Shaping an antibody Fv against a DUF306 protein from Shimia

An aspartate at the end of a helix marks this site on the DUF306 domain-containing protein from Shimia, and both chains of the starting antibody Fv meet around it. Every structure and binding outcome described here comes from computational prediction, not from measurement.

The target sequence is: MKAAITACALICATASASAAQSLIGTWTCARDTVQSTALSNVTFDANGRLNALVNITFLGVDQKVFAQARYRSDYVFEAGTLSDTPVGASINAFTIDGEDARKSDHAERLRMSLLDGAAGAAKVQFTSENYMLITPGGDPINCVRMK

The starting Fv is: VH: QVQLQQSDAELVKPGASVKISCKASGYTFTDYEMHWAKQKPEQGLEWIGYIDLQDGITKYNEKFKGKATLTADKSSSTAYMQLNSLTSEDSAVYFCKRGIKDHWGQGTTLTVSS VL: DIQMTQSPASLSVSVGETVTITCRASENIGRYLAWYQQKQGKSPQLLVYAASNLKDGVPSRFSGSGSGTQYSLKINSLQSEDFGSYYCQHRYSYPFTFGGGTRLEIK

Predicted structure:
């Protein structure tokens, strides 16, 4: 009886190891939608903090709109599912037809969409040690591990 | 654990100024912006503004420009709101709040009375 | 400023009933809408963000919905701990205005 309880506890403890370690590190990620293209550097640390530098080119508008945002969140990765809670965001650059619009309402709208946007759980699939596909409730994100 | 501890209730006379504090603990202070809100009995909640603690940027509800000044002391992990030229309309409970989705302070009651 | 019109102002209901609180914005707020609960003498607590996302730890009997200018908070099978005041707030543009509140009282 005592040995069976010990064996069960040990098996349960070992079954949950290492999923978060394969995500840890810095990745270059790309996402293309009908409204934008985004290229980002995303770092997942071992303490559950995500940091990203995101470059966004907006599509389907009359003007050329580009943004660079810094984003940070607390993430959880369990059973192939990634979710995060925004911590902070800042707009490093925001241009409309090459003109600085960082203080505009449009730039603030972007900042708030990063902080207050609906974020569901995303499925992560590792196609190799250096490649992963993140599938949120929309267009996929393709990531390559940085060296 | 995340905690926002606000300063004690204040009873002040019209025309005075008051400085309400919000001391943060359990997280990296500069990672989050700090928002402030006012609540009067029977009138509900009003957003006052925020301060970004990384770069010091402030945004104010126009109604509170000149009335409220938001500052912070990074070394003590404390955010401050100063209210000037107090009138009875400023009597309210004031809250600090970490970010837009997260923890609220316990509130600071301000009573402006002659 | 975007005005938020919240209704009803108060509501008297029994445990187990289903309640819907509405919030109308004076202009399209793009689903950047939050719902808060405030119990007597306490700070407000976030229930819903982005119109329909429940904050972690909020019971599933709460649900938010809506788009454009019309939004609702629904509480199914009310529990005794659900009585208090409820507020909507938009975060679409400055200032981030609140609705006038709904007091939910036990019948």
């Amino acid at each position: 009886m005592k040995a069976a309880i010990t064996a069960c506890a040990l098996i349960c403890a070992t079954a949950s190891a290492s999923a978060a370690q394969s995500l840890i590190g810095t990745w270059t990620c790309a996402r293309d939608t009908v409204q934008s293209t985004a290229l980002s550097n995303v770092t997942f640390d071992a303490n559950g903090r995500l940091n990203a530098l995101v470059n966004i080119t907006f599509l389907g508008v009359d003007q050329k709109v580009f943004a660079q945002a810094r984003y940070r969140s607390d993430y959880v990765f369990e059973a192939g599912t990634l979710s995060d809670t925004p911590v902070g965001a800042s707009i490093n650059a925001f241009t409309i037809d090459g003109e600085d619009a960082r203080k505009s309402d449009h730039a603030e709208r972007l900042r708030m969409s990063l902080l207050d946007g609906a974020a569901g759980a995303a499925k992560v699939q590792f196609t190799s040690e250096n490649y992963m596909l993140i599938t949120p409730g929309g267009d996929p994100i393709n990531c390559v591990r940085m060296k | 654990q995340v905690q926002l501890q606000q300063s004690d209730a204040e009873l002040v006379k019209p025309g005075a100024s008051v400085k309400i504090s919000c001391k943060a603990s359990g997280y990296t202070f500069t990672d989050y912006e700090m928002h402030w809100a006012k609540q009067k009995p029977e009138q509900g909640l009003e957003w006052i503004g925020y301060i970004d603690l990384q770069d010091g940027i402030t945004k104010y509800n126009e109604k509170f420009k000149g009335k409220a000044t938001l500052t912070a002391d990074k070394s003590s992990s404390t955010a401050y709101m100063q209210l000037n030229s107090l009138t009875s309309e400023d009597s309210a409970v004031y809250f600090c709040k970490r970010g837009i989705k997260d923890h609220w302070g316990q509130g600071t009651t301000l009573t402006v009375s002659s | 400023d975007i005005q938020m019109t919240q209704s009803p102002a108060s509501l008297s209901v029994s445990v187990g009933e289903t309640v819907t609180i509405t919030c109308r914005a004076s202009e399209n707020i793009g689903r950047y809408l939050a719902w808060y609960q405030q119990k007597q003498g306490k700070s407000p607590q976030l229930l819903v963000y982005a119109a329909s996302n429940l904050k972690d730890g909020v019971p599933s009997r709460f649900s938010g919905s809506g788009s454009g200018t019309q939004y609702s908070l629904k509480i199914n099978s009310l529990q005794s701990e659900d009585f208090g005041s409820y507020y909507c707030q938009h975060r679409y543009s400055y200032p981030f205005t609140f609705g006038g509140g709904t007091r939910l009282e036990i019948k």

Antibody residues carry H: for the heavy chain or L: for the light chain, and target residues have no prefix. Numbering runs sequentially along each chain. The reference is the best design so far, and each variant is built from it and compared with it.

The aspartate is Asp116, which forms a salt bridge with L:Arg91 and lies against H:Ile100. Its helix also presents charged Glu108, Arg109 and Arg111, along with nonpolar Met112 and Leu115. The heavy chain reaches the target's strands too, at Arg49, Arg72 and Val87.

The first variant combines H:Tyr50Phe, L:Asn53Leu and L:Tyr92Trp, and is predicted to weaken binding greatly. In the reference, H:Tyr50 in CDR-H2 hydrogen-bonds to Arg111, L:Asn53 rests on Ala118, and L:Tyr92 lies against Arg109. Phenylalanine lacks the hydrogen-bonding hydroxyl and tryptophan needs more room, but the variant cannot be placed reliably on the target, so the cause stays open.

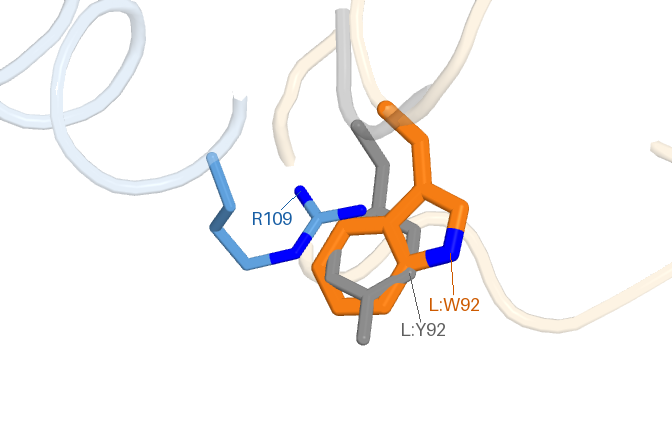
L:Tyr92Trp beside Arg109, with the old side chain in gray, the new one in orange and the target in blue. The close-ups each come from a single predicted structure, whose polar contacts are dashed; some don't hold up in repeat predictions, and the text doesn't count them.

Together, H:Glu33Asp, H:Lys101Arg and L:Tyr32Phe give a predicted gain. The shorter acid in CDR-H1 keeps its salt bridge to Arg111, and H:Asp52 now forms one as well. In CDR-H3, the lysine's contacts with Asp116 and the Leu115 backbone give way to an arginine that touches Pro86 and hydrogen-bonds to the Gly117 backbone. L:Phe32 loses the hydrogen bond to Arg109 but still covers Arg109, Ser113 and Asp116. Fuller charge pairing around Arg111 may help, though no replacement can be credited alone. All three enter the reference.

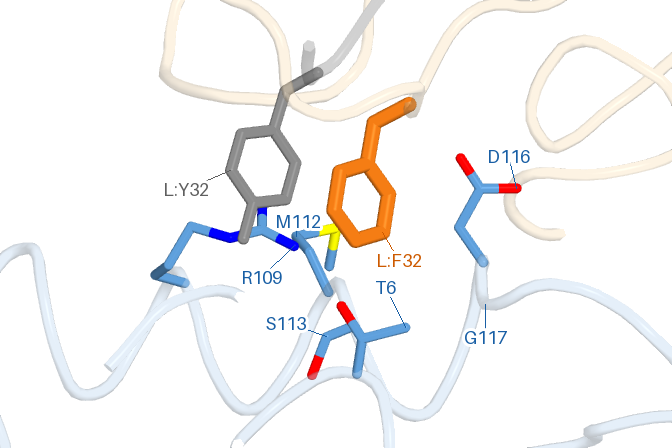
L:Tyr32Phe with Arg109, Ser113 and Asp116.

H:Asp33Glu, H:Tyr50Phe and L:Tyr92Phe are predicted to weaken binding, and are not kept. The restored glutamate still pairs with Arg111, but H:Asp52 loses its bridge and H:Phe50 only grazes that arginine. L:Phe92 preserves both the packing and the backbone hydrogen bond with Arg109, neither of which needs a hydroxyl. A poorer arrangement around Arg111 is a plausible cause, even though L:Tyr94 gains a hydrogen bond to it.

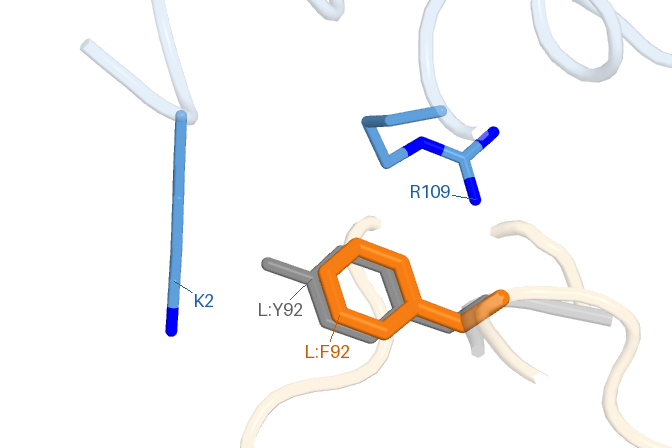
L:Tyr92Phe with Lys2 and Arg109.

With H:Lys59Asn, H:Ile100Asn and L:Arg91Leu comes a large predicted loss. The reference has salt bridges from H:Lys59 to Glu108 and from L:Arg91 to Asp116, while H:Ile100 sits against Leu115 and Asp116. The variant removes both positive charges and makes a nonpolar contact residue polar. Any of these could matter, and there is no dependable model of the complex to separate them.

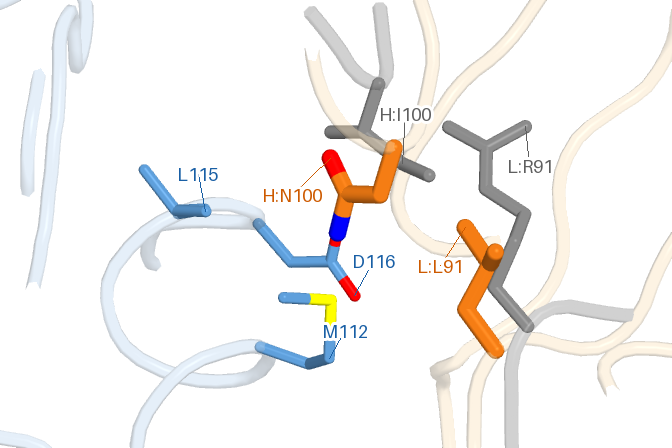
H:Ile100Asn and L:Arg91Leu near Met112, Leu115 and Asp116.

The single replacement L:Tyr94Leu is predicted to strengthen binding. This CDR-L3 residue gives up its hydrogen bond to Glu108 but stays packed against it. H:Tyr50 now hydrogen-bonds to Glu108 and settles against Arg111, while H:Lys59 loses its packing with Glu108 and L:Asn53 its bond to the Ala119 backbone. The smaller leucine may let the heavy-chain tyrosine fit the helix better, a reminder to look beyond the edited residue. L:Leu94 is carried forward.

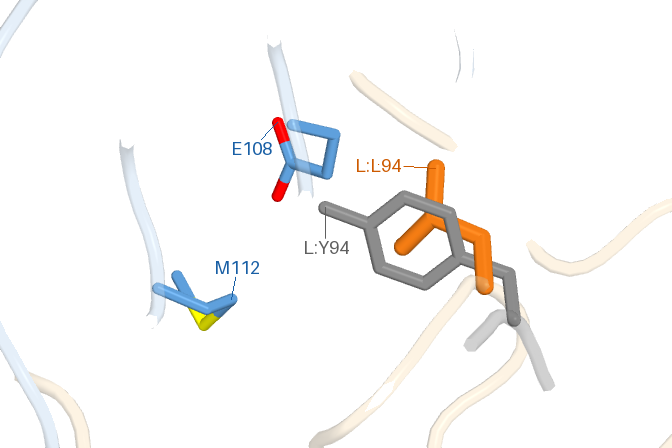
L:Tyr94Leu with Glu108 and Met112.

L:Asn53Lys leaves predicted binding about the same. Both side chains rest on Ala118, in the loop after the helix, and the added charge in CDR-L2 finds no evident partner. The reference keeps its asparagine.

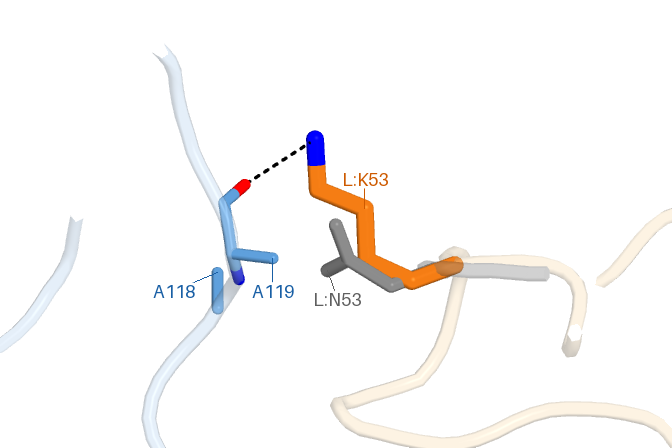
L:Asn53Lys beside Ala118 and Ala119.

For H:Gln54Arg, the prediction is essentially unchanged. Like glutamine, the arginine in CDR-H2 lies against Arg72, but it brings like charges close together. Arginines can stack, so packing may offset the repulsion. The replacement is not adopted.

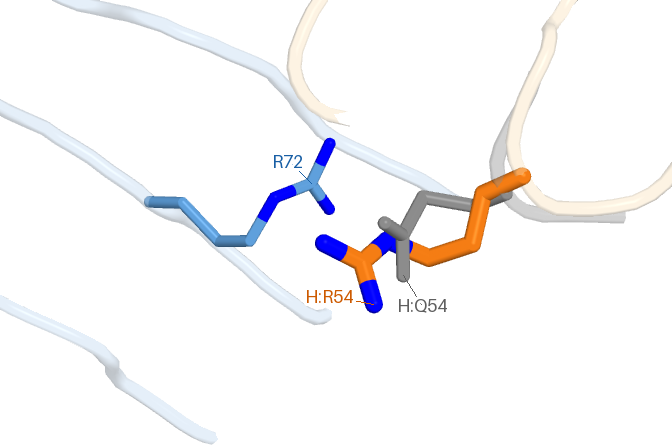
H:Gln54Arg beside Arg72.

Combining H:Asp31Asn, H:Ile100Asn and L:Phe32Tyr is predicted to weaken binding sharply. H:Asp31 has a salt bridge to Arg49, a backbone hydrogen bond to Arg72 and contact with Val87, whereas the neutral asparagine hardly reaches them. H:Asn100 gains a hydrogen bond to Asp116 but loses the isoleucine's hold on Met112 and Leu115. L:Tyr32 keeps Ser113 and Asp116 but not Arg109. The lost charge pair and nonpolar packing are the likeliest causes, in unknown proportion.

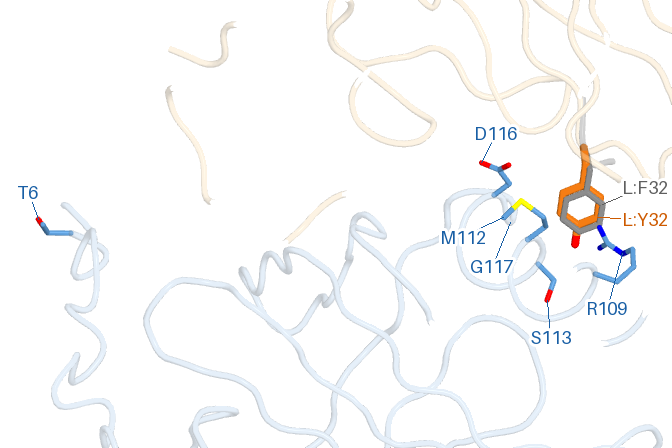
L:Phe32Tyr with Arg109, Met112, Ser113 and Asp116.

H:Tyr32Met, H:Tyr50Gln and L:Arg91His produce a large predicted loss. The reference uses these positions to cover Val87, hydrogen-bond to Glu108 and Arg111, and pair with Asp116, respectively. Flexible chains replace both rings, and histidine is shorter than arginine and mostly uncharged. These are reasonable suspects, but the variant has no trustworthy bound arrangement in which to check them.

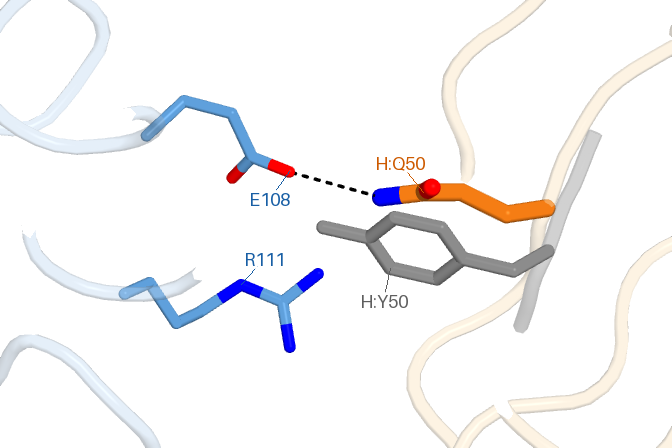
H:Tyr50Gln with Glu108 and Arg111.

A variant carrying H:Tyr32Val, H:Tyr50Phe and L:Phe32Leu is predicted to bind far more weakly. Smaller aliphatic groups replace the rings lying on Val87 and on the helix, and the hydroxyl that serves Glu108 and Arg111 disappears. The new contacts are too uncertain to read. Each variant that replaces H:Tyr50 has fared worse, although always with other replacements alongside.

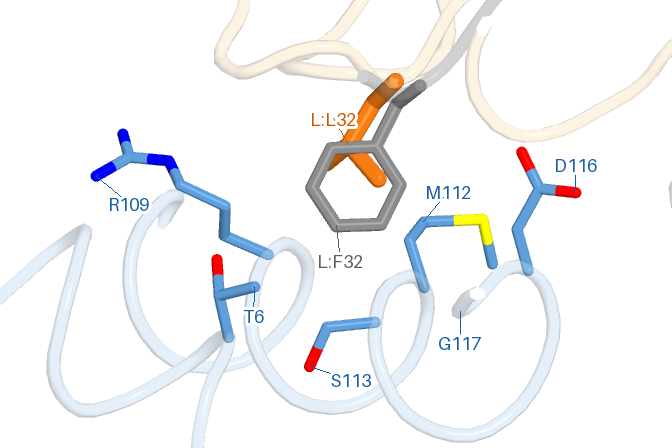
L:Phe32Leu near Arg109, Ser113 and Asp116.

On its own, L:Phe32Asn makes little difference to predicted binding. The CDR-L1 ring's packing on Arg109 and Ser113 goes, but asparagine hydrogen-bonds to Arg109 and to both the side chain and backbone of Asp116. Polar contacts seem to compensate for the lost surface. Phenylalanine stays in the reference.

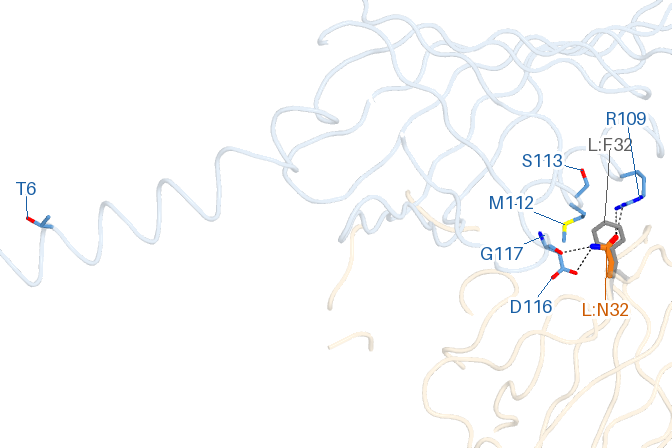
L:Phe32Asn with Arg109, Ser113 and Asp116.

L:Phe32Tyr alone yields neither a predicted gain nor a loss, and is not retained. The hydroxyl restores the hydrogen bond to Arg109 while the ring keeps its partners. This isolates an exchange seen earlier in combinations, and suggests that the heavy-chain replacements drive both the gain accompanying L:Tyr32Phe and the loss accompanying its reversal.

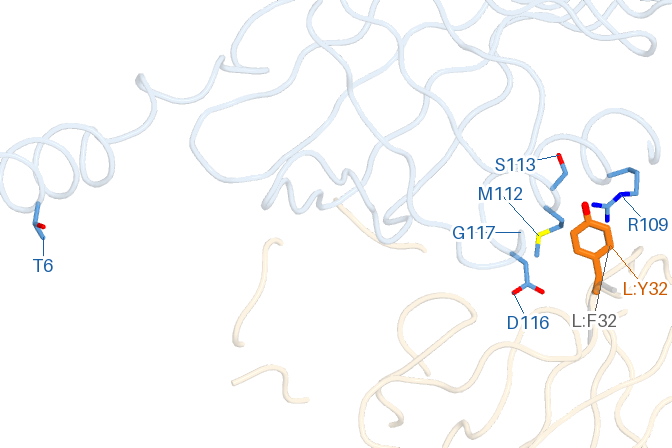
L:Phe32Tyr beside Arg109, Ser113, Asp116 and Gly117.

H:Asp33Leu, L:Phe32Met and L:Leu94Ile are predicted to weaken binding severely. Leucine cannot reproduce the aspartate's salt bridge to Arg111, while the light-chain replacements stay nonpolar but reshape surfaces facing the helix. Losing the acid is the most drastic chemical change, but without a reliable placement of the variant its role remains an inference.

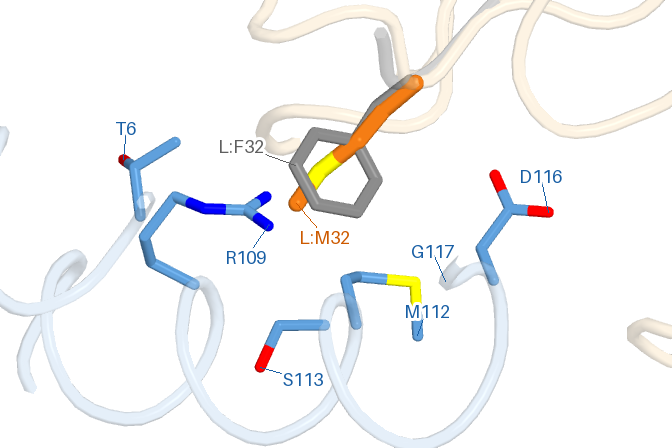
L:Phe32Met, with the variant laid onto the reference's pose, near Arg109, Ser113 and Asp116.

Predicted binding holds steady with L:Arg31Tyr. The arginine has no consistent target contact, and the tyrosine reaches Gly117 and Ala118. Extra contact with this loop apparently adds little, and the reference is unchanged.

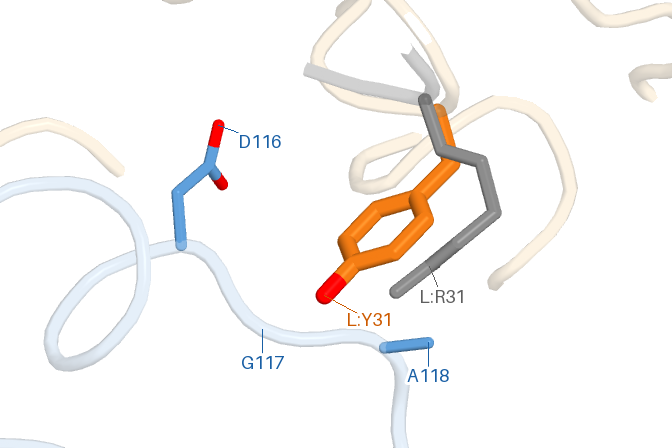
L:Arg31Tyr with Asp116, Gly117 and Ala118.

L:Phe32Arg comes out about level with the reference in predicted binding, and is left aside. Arginine keeps the contacts with Ser113 and Asp116 and loses the one with Arg109. No salt bridge to Asp116 appears, so placing opposite charges nearby does not guarantee that they pair.

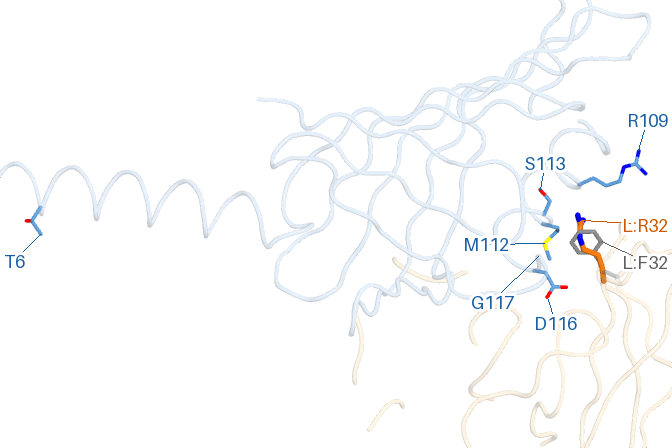
L:Phe32Arg near Arg109, Ser113 and Asp116.

The combination of H:Arg101Glu, L:Phe32Trp and L:Tyr49Asp brings a steep predicted loss. In the reference, H:Arg101 meets Pro86 and the Gly117 backbone, L:Phe32 covers the helix, and the framework residue L:Tyr49 brushes Asp116, Gly117 and Ala119. The new acids might repel Asp116, and tryptophan might crowd the helix. No convincing complex emerges to test either idea.

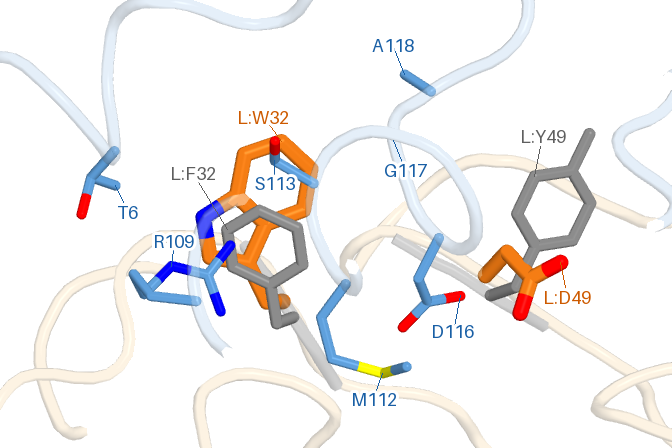
L:Phe32Trp and L:Tyr49Asp, with the variant laid onto the reference's pose, near Arg109, Asp116, Gly117 and Ala118.

H:Asp52Asn, H:Gln54Trp and L:Asn53Lys are predicted to strengthen binding. Where glutamine touches only Arg72, tryptophan spreads across Arg70, Tyr71, Arg72, Gly88, Ala89 and Ser90. H:Asn52 trades the salt bridge with Arg111 for a hydrogen bond to the Ala89 backbone. Nearby, H:Asp55 engages Ser90, and H:Asp31 swaps its backbone hydrogen bond with Arg72 for a salt bridge. A broad ring plausibly suits a surface of small residues and long arginine chains. Since L:Asn53Lys is neutral alone and still just rests on Ala118, the heavy-chain pair probably supplies the gain, though their shares cannot be separated. All three are kept.

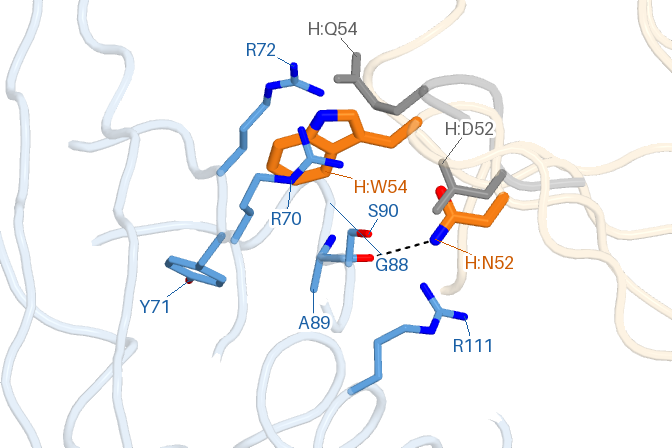
H:Gln54Trp and H:Asp52Asn with Arg70, Tyr71, Arg72, Gly88, Ala89, Ser90 and Arg111.

This variant is the best design overall, with a large predicted gain over the start. It carries H:Glu33Asp, H:Asp52Asn, H:Gln54Trp, H:Lys101Arg, L:Tyr32Phe, L:Asn53Lys and L:Tyr94Leu.

Its sequence is: VH: QVQLQQSDAELVKPGASVKISCKASGYTFTDYDMHWAKQKPEQGLEWIGYINLWDGITKYNEKFKGKATLTADKSSSTAYMQLNSLTSEDSAVYFCKRGIRDHWGQGTTLTVSS VL: DIQMTQSPASLSVSVGETVTITCRASENIGRFLAWYQQKQGKSPQLLVYAASKLKDGVPSRFSGSGSGTQYSLKINSLQSEDFGSYYCQHRYSLPFTFGGGTRLEIK

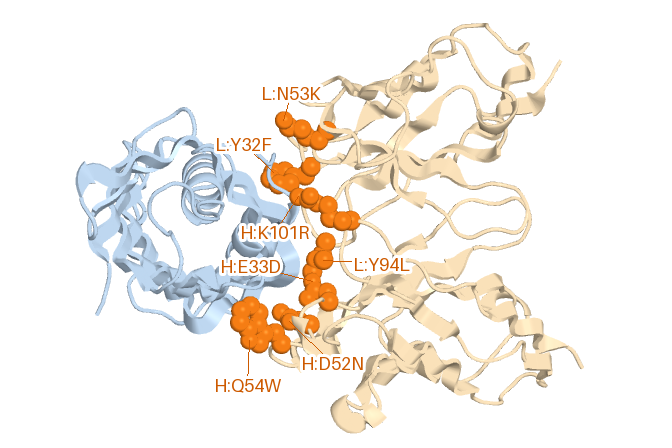
The whole final complex, with the target in pale blue, the binder in pale orange and the side chains that differ from the start as orange spheres.

Against this target, the predictions favor well-placed opposite charges: H:Asp31 for Arg49 and Arg72, H:Asp33 for Arg111, and L:Arg91 for Asp116. Along the helix they favor nonpolar cover from H:Ile100 on Met112 and Leu115, a hydroxyl-bearing ring at H:Tyr50 for Glu108 and Arg111, and leucine over tyrosine at L:Leu94. L:Phe96 on Met112 and L:Tyr92 on Arg109 complete that face. On the strands they favor H:Tyr32 against Val87 and the large aromatic H:Trp54 together with the neutral, polar H:Asn52. Apart from L:Leu94, these preferences rest on combined replacements or on modelled contacts alone.

There is more freedom at L:Phe32, where tyrosine, asparagine and arginine do about equally well, and at L:Arg31 and L:Lys53 near the Ala118 loop. H:Arg101 makes no clear contact in the final model, so its contribution is uncertain. The changes to avoid, as far as the predictions show, are combinations that remove the charges of H:Asp31, H:Asp33 or L:Arg91, make H:Ile100 polar, strip the hydroxyl from H:Tyr50, or bring new acids close to Asp116.